User: A lone phenylalanine sits among the mostly small side chains at this site on an IPT/TIG domain-containing protein from an unclassified Streptomyces. How does this minibinder meet it?

Target: MPASHPAGDARDTPCSHGTRTTHGPTHHYTYLAVPAVSSLNPSSGPALGGTAVTLTGSGLTYADEVRFGSVPVPFTAVSDTQIIAVAPAGVPGTVTVVVRTPAGTASGIPYQYVT

Starting binder: SSFKEKLEEVIRRADEAGSKEELVELYAKIMGPYNSKGFVEYFRSMPSKEDVIEQLKSMLKALDS

Computed backbone of the complex, before any changes:
Amino acid sequence: MPASHPAGDARDTPCSHGTRTTHGPTHHYTYLAVPAVSSLNPSSGPALGGTAVTLTGSGLTYADEVRFGSVPVPFTAVSDTQIIAVAPAGVPGTVTVVVRTPAGTASGIPYQYVT
Amino acid sequence: SSFKEKLEEVIRRADEAGSKEELVELYAKIMGPYNSKGFVEYFRSMPSKEDVIEQLKSMLKALDS
């Protein structure tokens, strides 16, 4: 529902949401907010990879890519607030974990590869 | 049923698979749409059925946290 635009529904951006306008979808862009990840559990694991990591956040239902650093990983969205992913092999140190959906890309959150 | 219930079913039925390849097929069948996003390829890259089973169990444990 939420009425994030109390006046004038000027949804004229051509997007993929399907709409009453020729310029794009009219779905409420407030409901299509950029996804966010608030925590990783665990937030570290072996550089050899294989750790199952729970990403907790919001807007995750339609995630289409999860990366640890530059490496795309197997994952599934369990709910709008939870993704399970498997950390790949990586370079010791800290990488940024990123989630992409059609609505945008979540700000990165650190994951530490340990030896 | 939910992702968790389907994952539990795969783990419970893993003994029906006589090989890693059979287990991956069972996973794909049970998980259905949840099978997207690289898991089948990932499991096929693993050394053994037992490694896949351990990975499945670790994923289930991660859901409980």

Expert: That is the target's F75, on a strand. Binder helix 3 lies against target P74, F75 and T76, while helix 4 covers A52, I84 and V86. All structures and binding effects here are computed, not measured.

User: What about swapping F to R at position 3, K to H at 37, F to E at 39 and L to M at 63?

Expert: Binder F3 touches target T76 and V78, K37 hydrogen-bonds backbone to backbone with F75, F39 covers P74 through T76, and L63 meets V78 and I84. The set is predicted to impair binding severely. No reliable pose emerges, perhaps because charges replace two greasy rings.

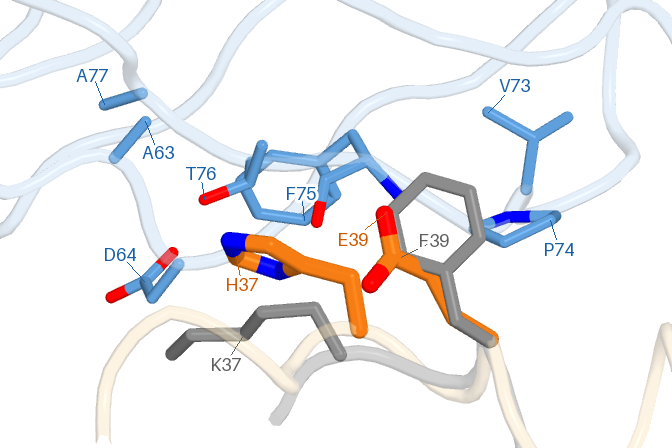
F to E at 39 and K to H at 37, overlaid on the earlier pose near target P74, F75 and T76, with old side chains gray, new ones orange and target residues blue. In every panel, a dashed line is a polar contact in that particular model; only those that persist from model to model count as bonds in the text.

User: And F to Q at position 3, K to V at 37, F to Y at 39 and S to D at 65?

Expert: The first three start as before, and S65 grazes target N41 and T54. This design is far inferior by the score. V37 keeps the backbone bond and Y39 bonds to target I84's backbone, but Q3 loses V78 and Y39 leaves T76, possibly weakening the packing.

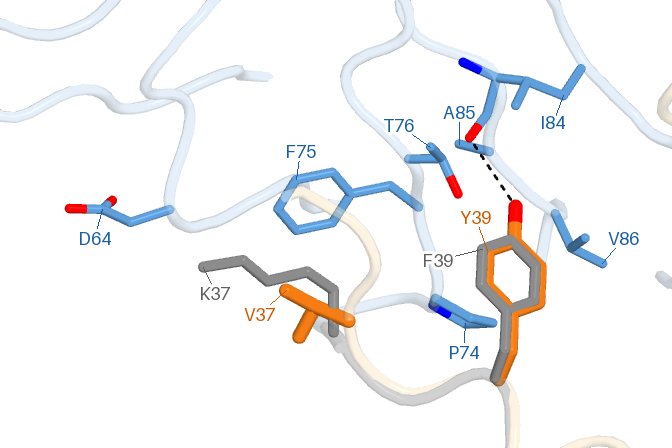
F to Y at 39 and K to V at 37, near target F75 and I84.

User: F to A at position 39, Y to M at 42 and L to P at 63?

Expert: F39 and Y42 share target P74, Y42 also reaches V86, and L63 covers V78 and I84. These swaps are expected to hurt badly. The pose becomes uncertain; alanine may leave a hollow, and proline may disrupt helix 4.

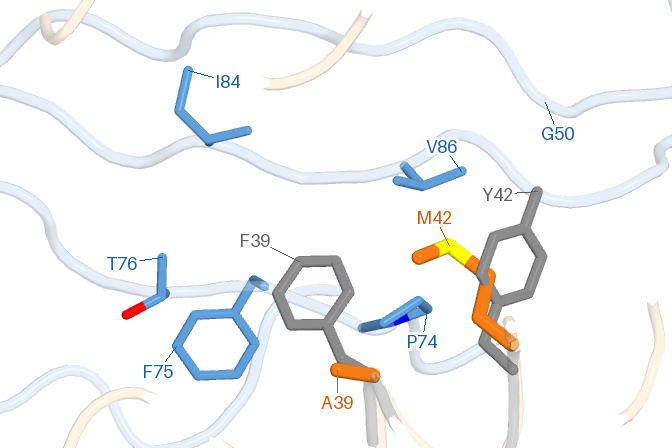
Y to M at 42 and F to A at 39, overlaid on the earlier pose near target P74 and V86.

User: S to W at position 58 alone?

Expert: S58 only brushes target A52. The swap is predicted to impair binding. Tryptophan makes no more contact than serine, so the contacts leave this unexplained.

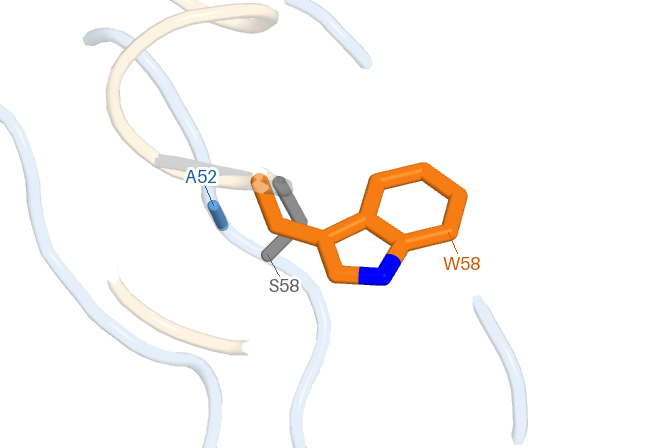
S to W at 58, beside target A52.

User: S to D at position 58?

Expert: From that same light touch on A52, the score is essentially unchanged, and the start remains the working design. D58 still skims A52, and binder N35 gains a backbone bond to target T76 without evident benefit.

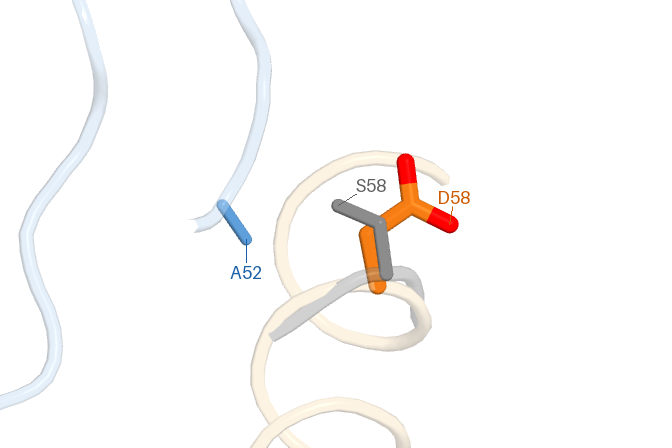
S to D at 58, beside target A52.

User: Y to Q at position 42?

Expert: Y42 spans target P74 and V86. Glutamine is expected to hurt. It retains only P74, suggesting that the ring's reach to nonpolar V86 matters.

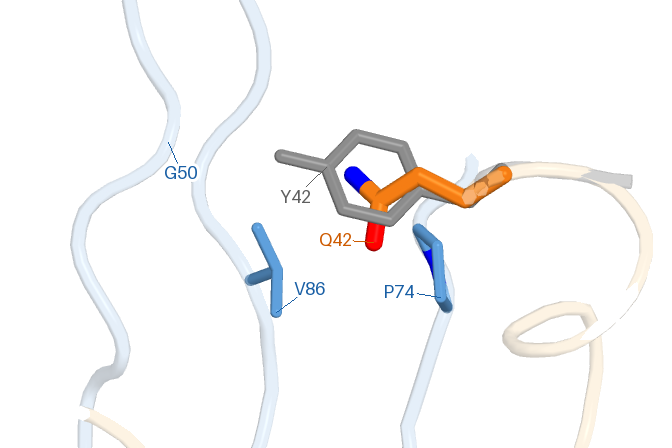
Y to Q at 42, near target P74 and V86.

User: F to H at position 3, F to W at 39 and Y to E at 42?

Expert: Together the old rings cover target P74 through T76, V78 and V86. By the score, the variant is inferior. W39 adds A85, V86 and a hydrogen bond to T76, but H3 loses T76 and E42 loses V86, which may outweigh those gains.

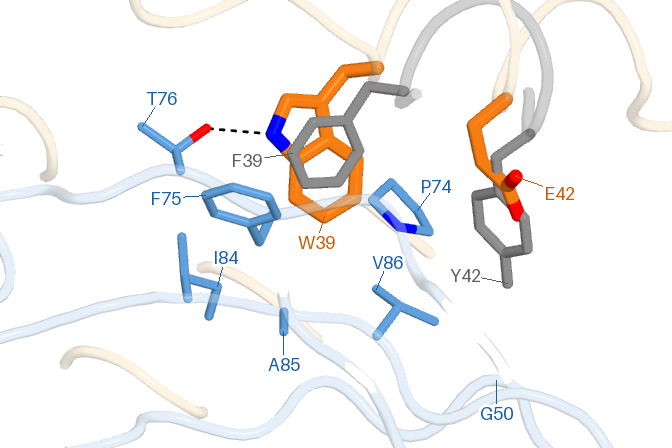
F to W at 39 and Y to E at 42, near target P74, T76 and V86.

User: N to K at position 35, G to N at 38, Q to M at 55 and S to Q at 65?

Expert: N35 has no steady contact, G38 grazes target P74, Q55 bonds to G50's backbone and touches V86, and S65 skims N41 and T54. The combination is predicted to improve binding greatly and becomes the working design. N38 lies against F75 and bonds to its backbone, M55 keeps V86 without the G50 bond, Q65 rests on N41, and K35 brushes T76. Closer packing may be responsible, though no swap is isolated.

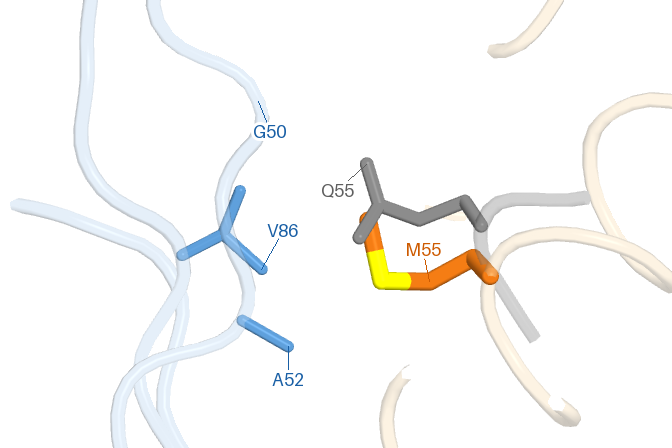
Q to M at 55, near target G50, A52 and V86.

User: A to V at position 17, S to F at 36, N to Q at 38 and Q to S at 65?

Expert: A17 makes no steady contact. S36 and N38 both bond to target F75's backbone, S36 also touches T76, and Q65 meets N41. This is expected to hurt greatly. Q38 touches F75 and T76, but both bonds vanish, F36 finds no lasting partner and binder L63 loses V78, so the fit probably shifts.

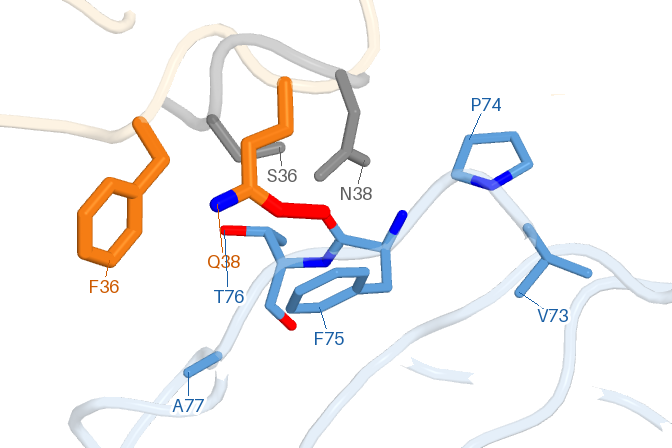
N to Q at 38 and S to F at 36, near target F75 and T76.

User: F to V at position 3, N to F at 38 and F to G at 39?

Expert: F3 now touches target T76, V78 and I84, N38 holds F75, and F39 covers P74 through T76 plus V86. The result is far inferior by the score. It has no dependable pose, plausibly because shrinking two rings removes much nonpolar contact.

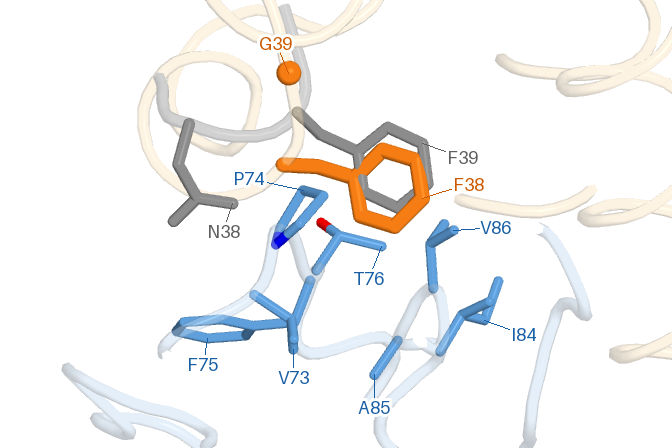
N to F at 38 and F to G at 39, near target P74, F75 and T76.

User: F to M at position 39 alone?

Expert: The ring touches target P74, F75, T76 and V86. Methionine is predicted to improve binding and joins the working design. It keeps all but T76, while binder N38 gains P74 and M55 gains G50. A flexible nonpolar chain may let its neighbors settle closer.

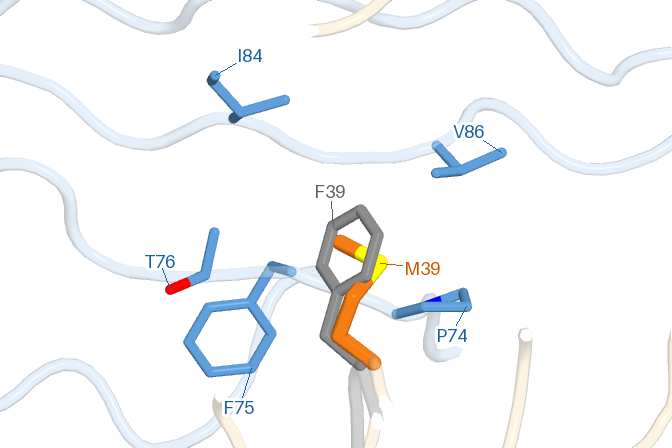
F to M at 39, near target P74, F75 and V86.

User: S to F at position 36, M to L at 39 and Y to I at 42?

Expert: S36 holds target F75's backbone and T76, M39 covers P74, F75 and V86, and Y42 spans P74 and V86. A large impairment of binding is predicted. F36 keeps only T76, and neither L39 nor I42 reaches V86, perhaps because these branched chains are too short.

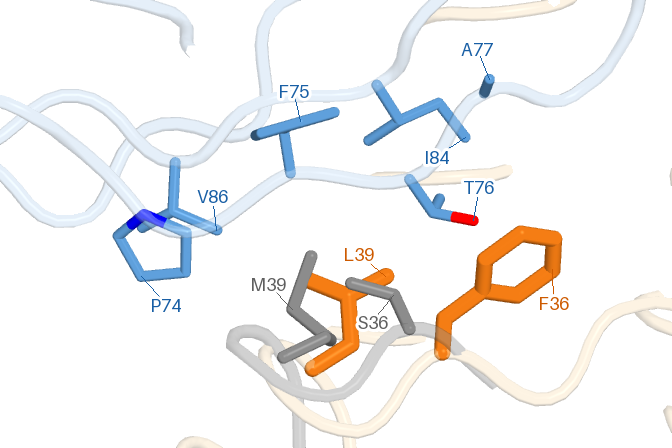
M to L at 39 and S to F at 36, near target F75, T76 and V86.

User: F to V at position 3, M to H at 39, Y to F at 42 and M to F at 59?

Expert: F3 covers target T76, V78 and I84, M39 and Y42 share P74 and V86, and M59 touches I84. These are expected to hurt severely. With no trustworthy pose, contacts cannot identify the cause.

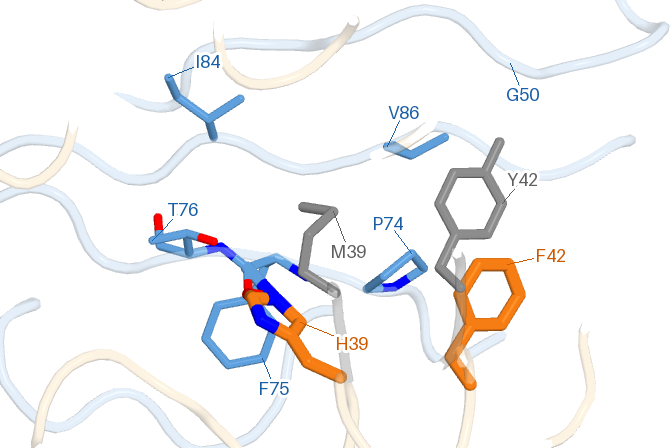
M to H at 39 and Y to F at 42, overlaid on the earlier pose near target P74 and V86.

User: Y to K at position 34, S to F at 36 and M to F at 39?

Expert: Y34's backbone bonds to target T76, S36 bonds to F75, and M39 covers P74, F75 and V86. The score rates this far inferior. F39 adds T76 and I84, but K34 and F36 lack steady contact. Phenylalanine already trails methionine at 39, and the other swaps probably deepen the loss.

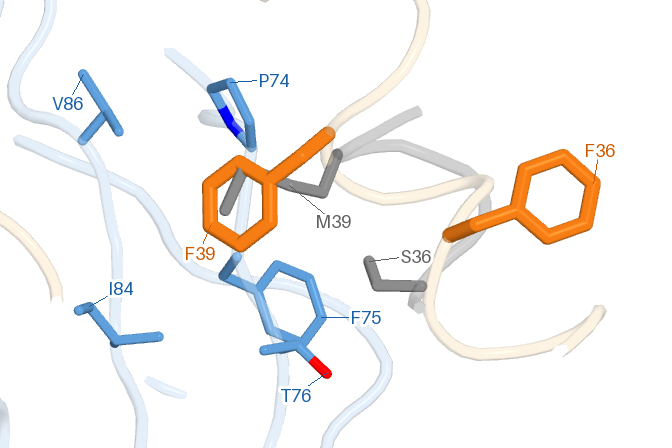
M to F at 39 and S to F at 36, near target F75, T76 and I84.

User: Y to F at position 34, N to M at 38 and M to Q at 39?

Expert: Y34 bonds to target T76, N38 holds P74 and F75, and M39 covers those two plus V86. This is predicted to impair binding greatly. F34 merely grazes the strand, M38 moves toward P72 and V73, and Q39 retains only P74. Both leaving F75 is a plausible cause.

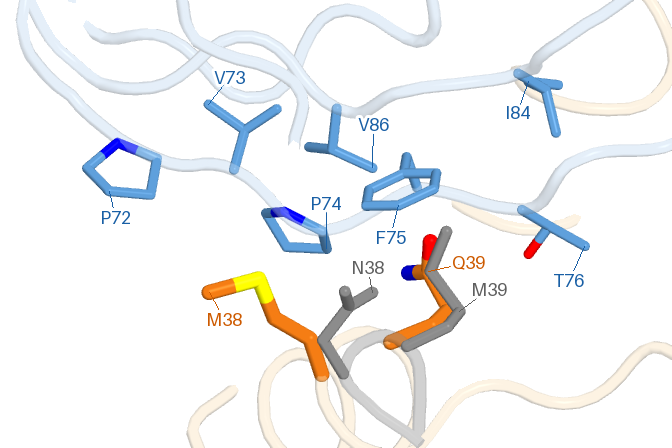
M to Q at 39 and N to M at 38, near target P72, P74 and F75.

User: Y to E at position 34, N to I at 38 and Y to F at 42?

Expert: Y34 and N38 bond to target T76 and F75, and Y42 spans P74 and V86. The trio is expected to help and becomes the working design. E34 has no steady contact, I38 covers P74 and F75, F42 keeps both partners, and M39 gains T76. Both bonds disappear, as does binder S36's, so nonpolar packing seems to compensate, though credit cannot be divided.

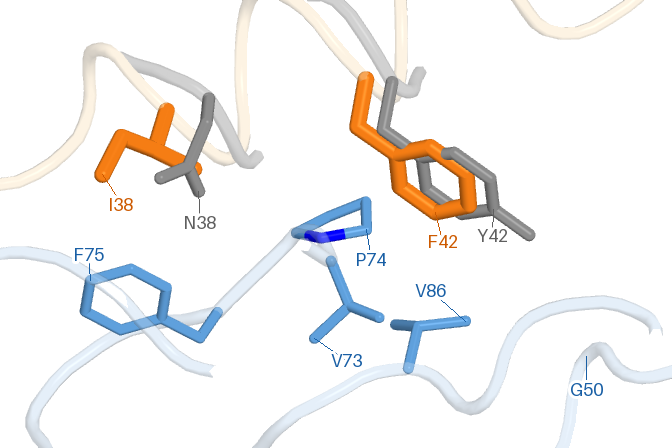
N to I at 38 and Y to F at 42, near target P74, F75 and V86.

User: Which design is best overall?

Expert: This last one, far superior to the start by the score, with a confidently predicted interface: SSFKEKLEEVIRRADEAGSKEELVELYAKIMGPEKSKIMVEFFRSMPSKEDVIEMLKSMLKALDQ

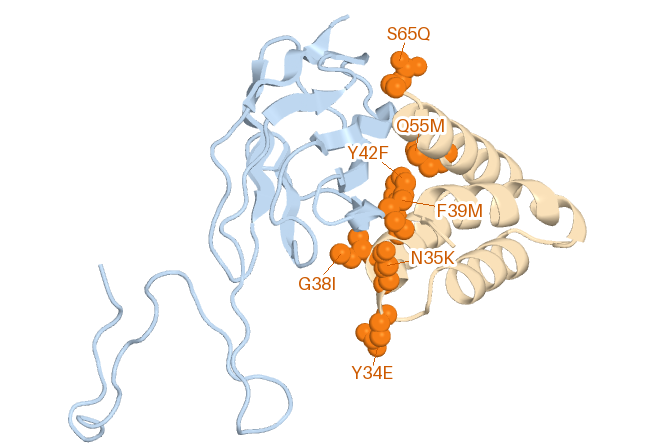
The final complex, with the target pale blue, the binder pale orange and side chains differing from the start as orange spheres.

User: What does this target want?

Expert: The predictions favor nonpolar coverage. Target P74 and F75 take binder I38 and a flexible M39, while an aromatic ring at 42 bridges P74 and V86, with M55 also on V86. Binder F3, M59 and L63 cover target T76, V78 and I84 between them, and A62 sits on A52 with a backbone bond to T54. Side-chain hydrogen bonds appear dispensable.

They disfavor glutamine at 42 and tryptophan at 58. Small or polar residues at 3 and 39, and phenylalanine at 36, also fare poorly, though only ever alongside other swaps.